The starting design was an antibody Fv set against a UPF0033 domain-containing protein from Bacillales, which it met mainly through CDR-H2 of the heavy chain (HC) and CDR-L1 of the light chain (LC).

Target sequence: MTARIEPDHTYDAGPTGCGELIMNLFLTMKKMRNEQVIKVISYDPGAREDIPAWCRLQNHLLLKREDEGKVSQYYIQKKMSHR

Starting design: VH: QVQLVQSGAEVKKPGASVKVSCKASGYTFTTYGINWMRQAPGQGLEWMGWIYTFSGIAKYADKFQGRVTFTLDTSISTAYMELSRLRSDDTAVYYCARIRGAQSGFAYWGQGTLVTVSS VL: DVVMTQSPLSLPVTLGQPASISCRSSQSLEDFFLNINLHWYLQKPGQSPQLLIYKASNRASGVPDRFSGSGSGTDFTLKISRVEAEDVGVYYCMQKDETSVTFGQGTKLEIK

Modelled complex:
């Protein structure tokens, strides 16, 4: 069963397509401390594919995805960048 | 060239509803949401909410929750705002607007639609 | 709710002179992206609002360079270096995030 996750930050993408969402998320997560969690709220159906893929590319941990109708929510934990 | 063209002025009685249209051109309609604002005569601007044109999901300002509905007809690149149970203090010019780009202000505004509510 | 407070509310200015409008917010407008979510509009008589400045200091397309914006945190300023007749109207500051948009009360700029 889902455990409640308390995010350190919340990003509500609003009426924003996935390209802009991912860019904003990238910039936001650069400012986060390692191990912090961000909750992302998306109103774009493409996010269901794009956000998990982006987390894998960035080596961030996608802890949880929740859907409520067409709205999807993602809990992402920042991991150390190896650049 | 981005353009938002709204429907014409309306006169309504208290208790009625009004539906204002906003036809977009000059860009891919589903790329950006449409925001709605209003301005009572001689007063400032007030935000009513937005609709994301790709998904049809809307968010309403708390003041209007339960009285306003945003809808779309994507086949004609048009957004609609319907305000119900009208009162005299709903008399205002209603505007649709689109953002310039992410995290920017509203660069594109419709010409406004005067809605007058009187007995 | 974020409260936006402008001053002055009425601003008579002599042609060719500078003008300055202040806007204060009840909470910081810097978002997590370090963008400043403060924008300025001019509404000329009988017209729709037009975007002048976005993100506190960026001029929108077609806006003359006599307009400039500055500020951070909760205090923001719009300046007009030399007021022209076409600058008459009501100036609004606005804060925007995806859950809330709030305008200041407006500053009516008039030529003396």
């Amino acid at each position: 069963m889902t455990a409640r996750i308390e995010p350190d930050h919340t990003y509500d993408a609003g009426p924003t397509g996935c390209g802009e969402l991912i860019m904003n998320l990238f910039l936001t997560m650069k400012k986060m401390r390692n191990e912090q969690v961000i909750k992302v709220i998306s109103y774009d159906p493409g996010a269901r594919e794009d956000i998990p893929a982006w987390c894998r590319l960035q080596n961030h941990l996608l802890l949880k995805r929740e859907d409520e109708g067409k709205v999807s929510q993602y809990y992402i934990q920042k991991k150390m960048s190896h650049r | 060239q981005v353009q938002l063209v709204q429907s014409g002025a309306e006169v309504k009685k208290p208790g009625a509803s009004v539906k204002v249209s906003c036809k977009a051109s000059g860009y891919t309609f589903t790329t950006y949401g449409i925001n709605w604002m209003r301005q009572a005569p001689g007063q400032g601007l007030e935000w009513m909410g937005w609709i994301y044109t790709f998904s049809g999901i809307a968010k309403y300002a708390d003041k209007f929750q339960g009285r306003v509905t945003f809808t779309l007809d994507t086949s004609i690149s048009t957004a609609y705002m319907e305000l119900s149970r009208l009162r005299s203090d709903d008399t205002a010019v209603y505007y649709c607007a689109r953002i310039r780009g992410a995290q920017s202000g509203f660069a594109y505004w419709g010409q406004g639609t005067l809605v007058t509510v009187s007995s | 709710d974020v409260v936006m407070t402008q001053s002055p509310l009425s601003l008579p200015v002599t042609l060719g002179q500078p003008a300055s409008i202040s806007c204060r917010s009840s909470q910081s407008l810097e978002d997590f992206f370090l963008n400043i979510n403060l924008h300025w509009y001019l509404q000329k008589p009988g017209q729709s609002p037009q975007l002048l400045i976005y993100k506190a200091s960026n001029r929108a397309s077609g806006v003359p360079d006599r307009f400039s914006g500055s500020g951070s945190g909760t205090d923001f300023t719009l300046k007009i270096s030399r007021v022209e007749a076409e600058d008459v109207g009501v100036y609004y500051c606005m804060q925007k995030d995806e859950t809330s948009v709030t305008f200041g009360q407006g500053t009516k700029l008039e030529i003396k």

Numbering runs sequentially along each chain, not by an antibody scheme. Binder residues carry HC or LC; all others belong to the target. Every structure and binding outcome here was computed, not measured.

In CDR-H2, HC W50, HC Y52 and HC F54 covered the target loops around P15 and Y43. HC S55 and HC I57 reached K70, and HC K59 formed a salt bridge with D12. LC F32 and LC F33 lay between the strand bearing H9 and the helix bearing T28. HC A102 rested on E20, and LC E98 on D12 and G14.

The HC S104Y + LC L34V mutant showed better predicted binding than the start and became the running best. Neither serine nor tyrosine at HC 104 held a steady contact. LC L34 had packed against K31, whereas the shorter valine only grazed T28 and K31. These contacts did not explain the gain.

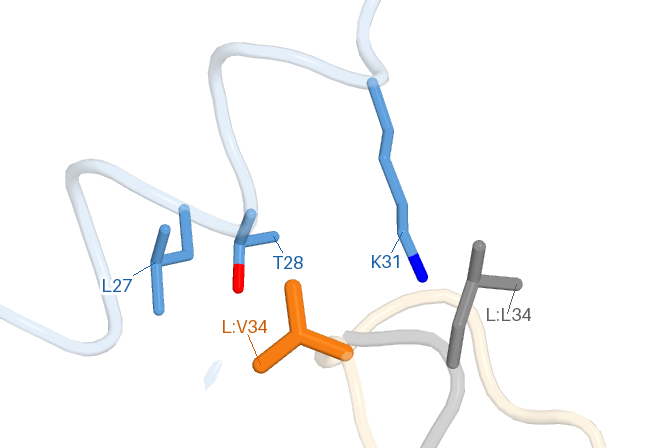
LC L34V beside target L27, T28 and K31, with the old side chain gray, the new one orange and target residues blue. Dashes in these pictures mark polar contacts in a single prediction; the text goes by what most predictions agree on, which may be fewer bonds.

The binder was next altered by HC G101R + LC E98N, which tightened its predicted grip, and both were kept. The arginine, like the glycine, only brushed E20. The asparagine retained the packing on D12 and G14 and added hydrogen bonds to the backbone of D12 and A13. A neutral amide probably suited the neighbourhood of acidic D12 better than a carboxylate did.

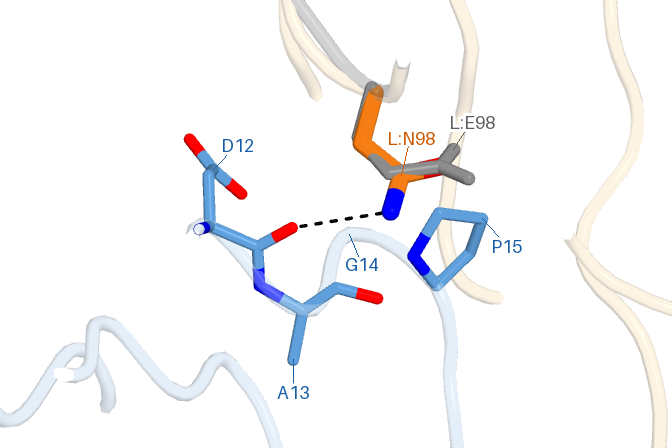
LC E98N beside target D12, A13, G14 and P15.

The modelled interaction of the HC F54L + LC N98D mutant lost much strength against the running best. The leucine still touched P45 but no longer D44. The aspartate gave up the backbone hydrogen bonds and touched only D12. Although shaped like asparagine, aspartate lacks the donor amide and carries a negative charge, a plausible part of the loss.

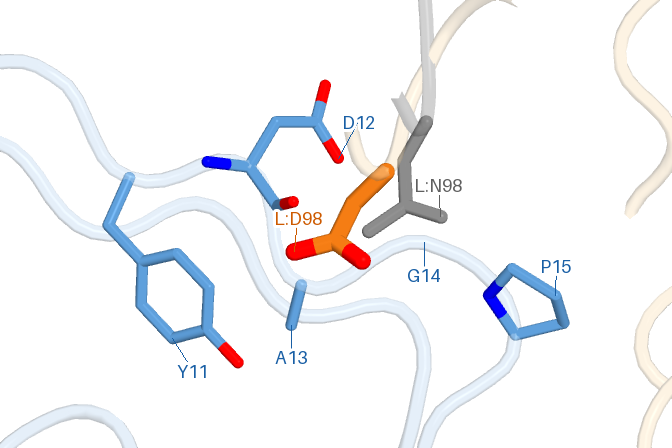
LC N98D with the target stretch from Y11 to P15.

Taking on HC G33I + HC S55E brought a large loss of predicted binding. The mutant could not be placed reliably on the target. HC G33 had skimmed P15, and HC S55 had hydrogen-bonded to the Y43 backbone and, through its own backbone, to K70. Either small residue may have occupied a space too tight for its replacement.

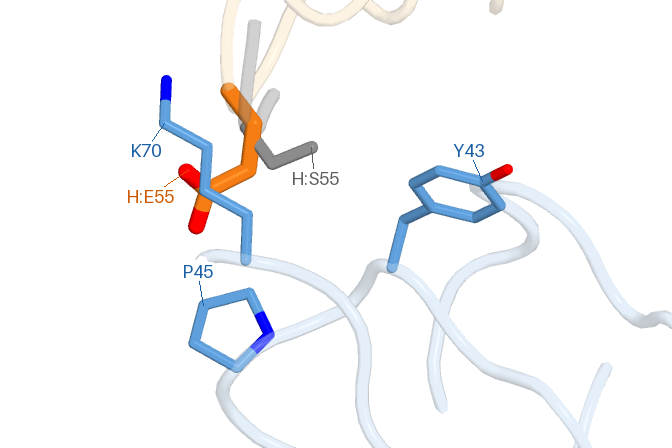
HC S55E near target Y43, P45 and K70.

For HC Y52F, predicted affinity declined from the running best. The ring still lay against P15, T16, Y43 and D44, but the hydrogen bonds to D44 and the G17 backbone were gone. Since phenylalanine is tyrosine without the hydroxyl, this single substitution pointed to the value of that group.

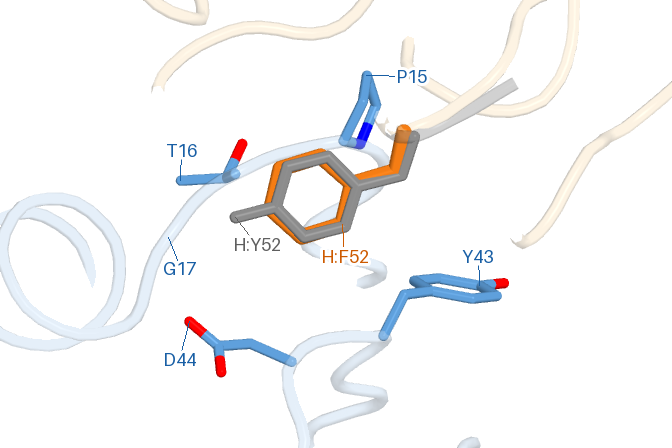
HC Y52F among target P15, T16, G17, Y43 and D44.

The binder bearing HC I57E + HC R101H was predicted to stick far worse than the running best, and no trustworthy pose emerged. HC I57 had packed against Y43, K70 and V71, while HC R101 had only grazed E20. Putting a carboxylate on that largely nonpolar contact may have been costly, though the histidine could also have contributed.

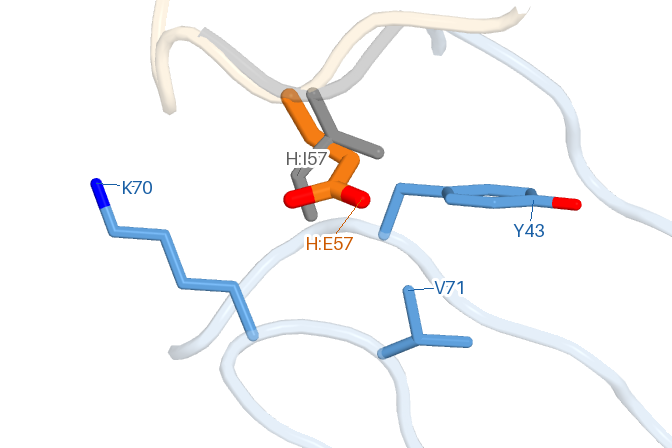
HC I57E near target Y43, K70 and V71.

The HC F54I + LC F32R mutant showed poorer computed binding than the running best. The isoleucine scarcely reached D44 and P45, where the ring had packed. LC F32 had lain against H9, T28, K31 and M32, but the arginine merely brushed T10, and LC F33 and LC N98 also lost packing. Removing either ring could have caused the decline.

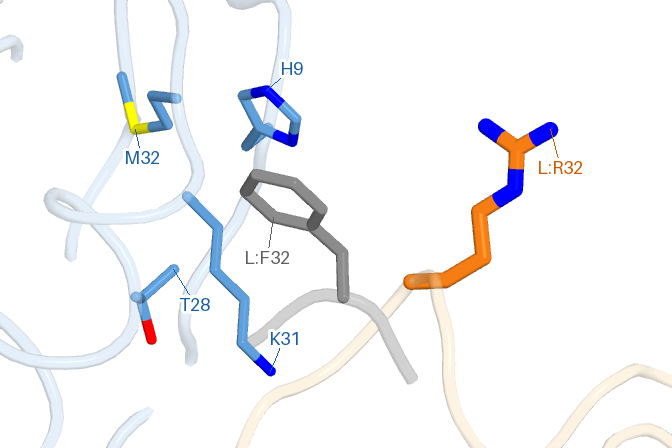
LC F32R with target H9, T28, K31 and M32.

Altering the binder by HC A102Y tightened its predicted grip and gave a new running best. The alanine had hardly touched T16 and E20, whereas the tyrosine packed against E20 and M23. Nearby HC Y104 now hydrogen-bonded to E20 and N24. The larger side chain apparently both filled space and helped seat CDR-H3 on the helix.

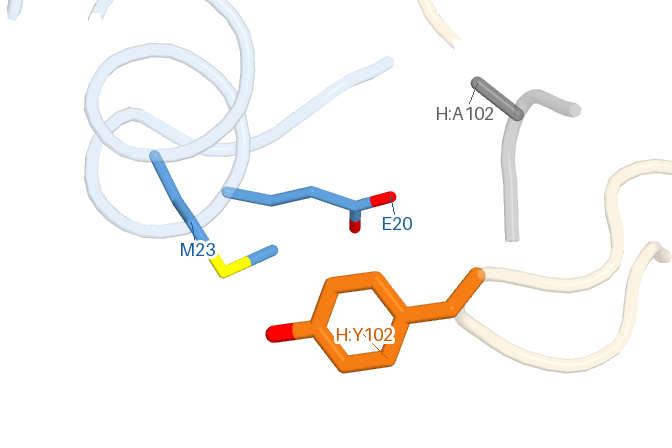
HC A102Y beside target E20 and M23, with the old binder laid onto the new pose.

The modelled interaction of the HC Y52L + LC F32W mutant was far weaker than that of the running best. With no dependable pose, the new contacts were unknown. Leucine could not supply the tyrosine's hydrogen bonds to G17 and D44, and tryptophan may have fitted poorly where LC F32 had met H9, T28 and K31.

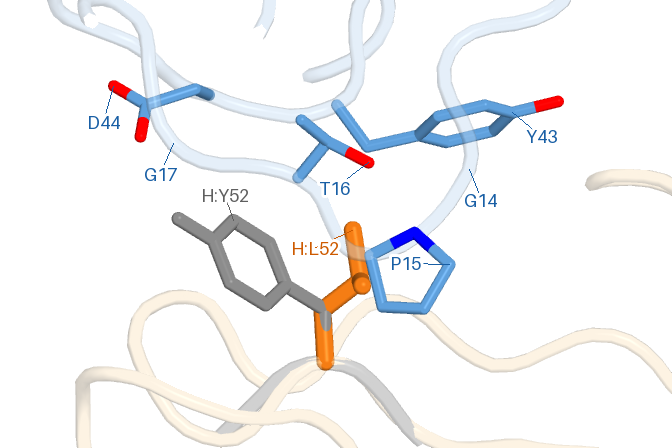
HC Y52L near target P15, G17, Y43 and D44, with the mutant laid onto the earlier design's pose.

When the binder took on LC V34Y + LC T99N, the result was a large loss of predicted binding. The valine had by now settled on N24, but the tyrosine lay against K31 instead. The threonine had packed on D12, which the asparagine only skimmed. The backbone hydrogen bond from LC F32 to K31 and the contact of HC I57 with V71 also vanished, suggesting a wider disturbance.

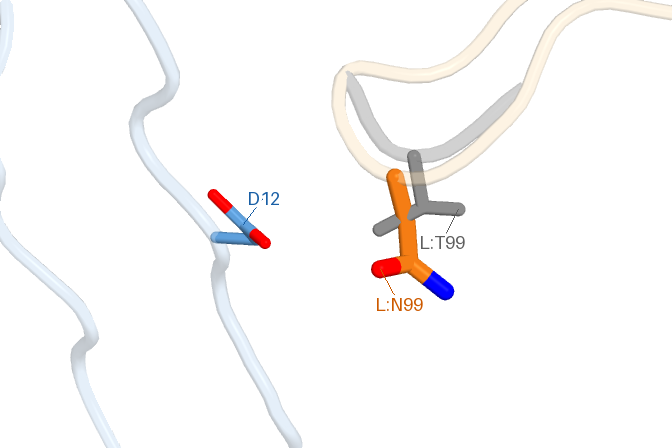
LC T99N beside target D12.

For HC W50L + HC Y52N, predicted affinity fell steeply from the running best, and the complex had no reliable arrangement. HC W50 had covered G14, P15 and Y43, next to the packing and hydrogen bonds of HC Y52. Shrinking both aromatic residues probably removed much of the surface that fitted these target loops.

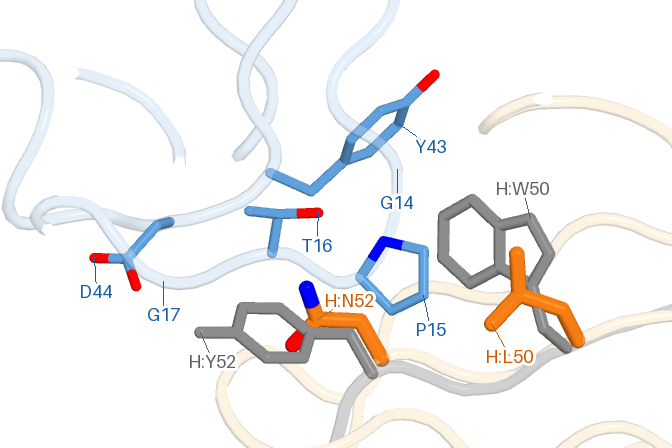
HC W50L + HC Y52N near target G14, P15, Y43 and D44, with the mutant laid onto the earlier design's pose.

The binder bearing HC Y104H + LC F32S was expected to stick worse than the running best. The histidine only brushed E20, without the tyrosine's hydrogen bonds to E20 and N24. The serine kept none of the ring's contacts with H9, T28 and K31, and LC F33 came away from T10 and Y11. Both replacements may simply have been too short.

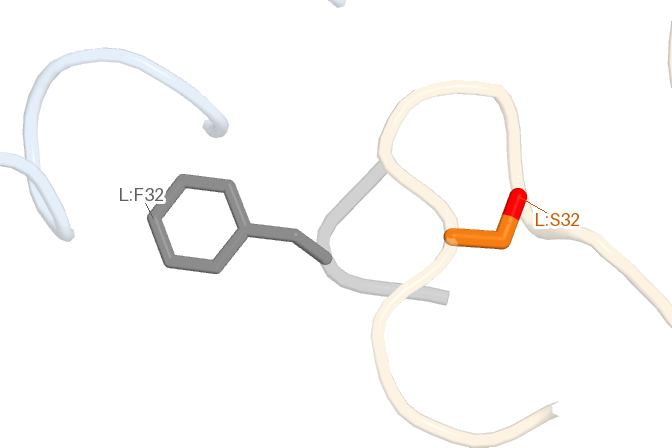
LC F32S, with the old binder laid onto the new pose and no target residue close enough to draw.

The HC Y102W + LC N98L mutant showed far poorer predicted binding than the running best. The tryptophan preserved the packing on E20 and M23 and added a hydrogen bond from its backbone to E20. The leucine touched only D12 and lost the bonds to the D12 and A13 backbone, while LC T99 left D12. The contacts implicated the leucine, though it was not tested alone.

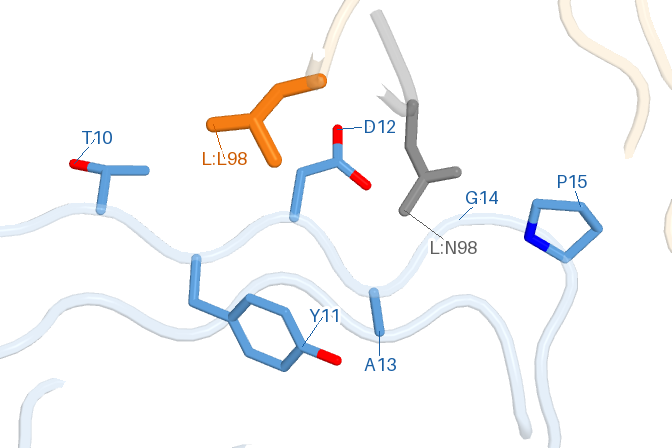
LC N98L with the target stretch from T10 to P15.

The binder was then altered by HC F54R + LC N35D. Its predicted grip tightened, and both were carried forward. The arginine exchanged the ring's packing on D44 and P45 for a salt bridge with D44. LC N35 had made no lasting contact, but the aspartate packed against Y11 and hydrogen-bonded to it, and LC V34 gained L27. Either new polar pairing could have supplied the benefit.

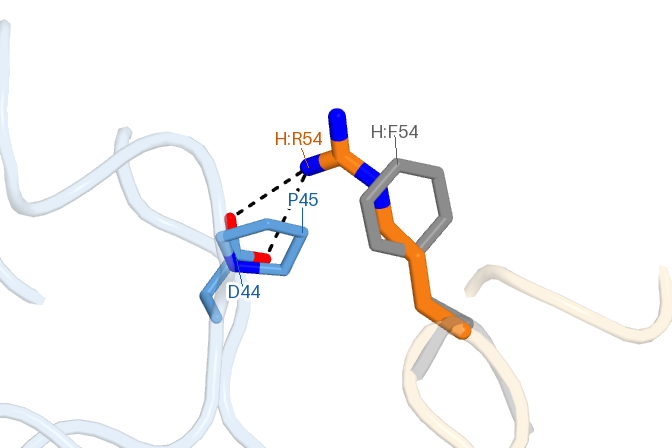
HC F54R beside target D44 and P45.

The modelled interaction of the LC N98E mutant lost strength against the running best. Restoring the starting glutamate kept the packing on D12 and G14 but removed the hydrogen bonds to the D12 and A13 backbone, along with some contacts in CDR-H3 and CDR-L1. This isolated the position and supported the need for a donor, which glutamate, aspartate and leucine side chains all lack.

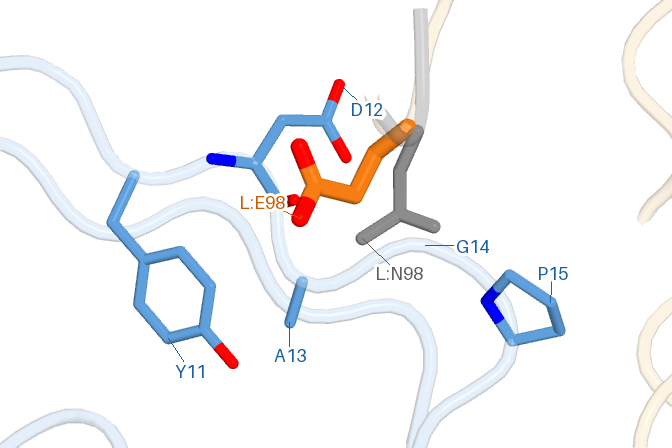
LC N98E with the target stretch from Y11 to P15.

Taking on HC Y52L alone brought a large loss of predicted binding. The leucine still touched P15, Y43 and D44 but made no hydrogen bonds to G17 or D44, and HC Y102 and HC Y104 lost their hold on E20. Phenylalanine had cost less, albeit in an earlier background, so the ring probably mattered as well as the hydroxyl.

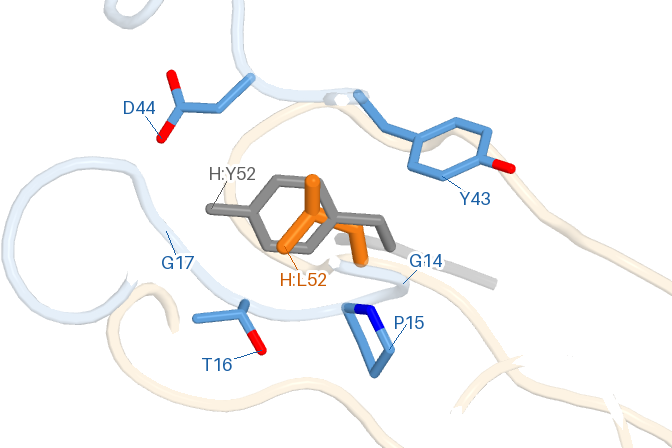
HC Y52L among target G14, P15, T16, G17, Y43 and D44.

For LC V34K, computed affinity dropped below the running best. The valine had nestled against N24 and L27, whereas the lysine found no stable partner. The backbone hydrogen bonds from LC D31 and LC F32 to K31 gave way to one from LC F33. A compact nonpolar side chain seemed to seat this loop better than a long, charged one.

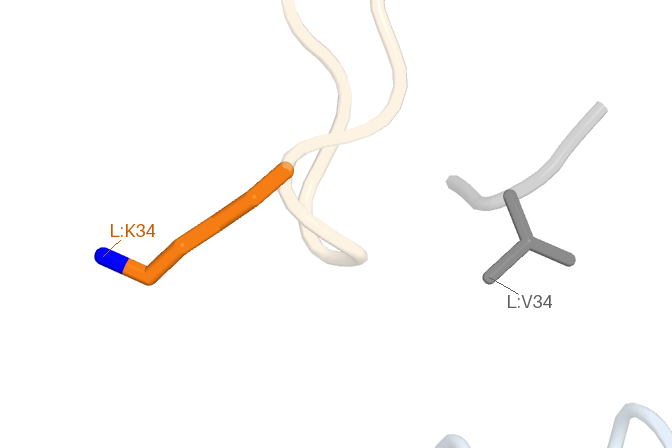
LC V34K, with the old binder laid onto the new pose and no target residue close enough to draw.

The best design overall carried HC F54R + G101R + A102Y + S104Y and LC L34V + N35D + E98N. It was predicted to bind far better than the start, with a confidently modelled interface.

Final design: VH: QVQLVQSGAEVKKPGASVKVSCKASGYTFTTYGINWMRQAPGQGLEWMGWIYTRSGIAKYADKFQGRVTFTLDTSISTAYMELSRLRSDDTAVYYCARIRRYQYGFAYWGQGTLVTVSS VL: DVVMTQSPLSLPVTLGQPASISCRSSQSLEDFFVDINLHWYLQKPGQSPQLLIYKASNRASGVPDRFSGSGSGTDFTLKISRVEAEDVGVYYCMQKDNTSVTFGQGTKLEIK

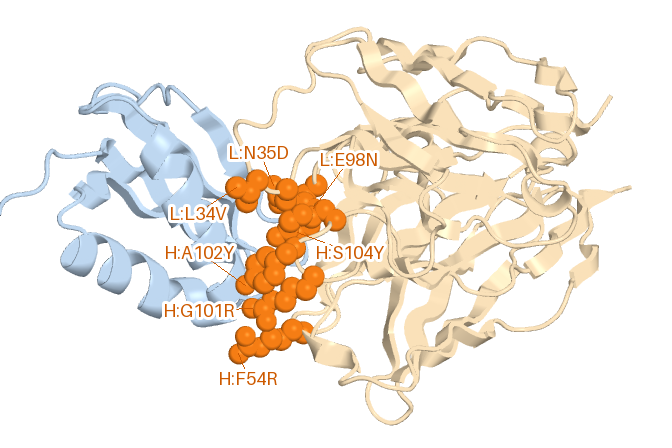
The whole final complex, with the target pale blue, the binder pale orange and side chains that differ from the start as orange spheres.

Taken together, the predictions favored four features supported by single substitutions: tyrosine at HC 52 to bond with G17 and D44, asparagine at LC 98 to bond with the D12 and A13 backbone, tyrosine at HC 102 against E20, and a compact valine at LC 34 against N24 and L27.

Paired substitutions gave less direct support for the rest. They favored aromatic packing from HC W50 and LC F32, nonpolar HC I57, small residues at HC 33 and HC 55, and threonine at LC 99. The best model also matched D44 and E20 with arginines at HC 54 and HC 101, and offered hydrogen bonds through HC Y104 to E20 and N24 and through LC D35 to Y11. The predictions argued against shrinking the rings at HC 50, HC 52 and LC 32, placing acids at HC 55, HC 57 or LC 98, and putting long or bulky side chains at LC 34.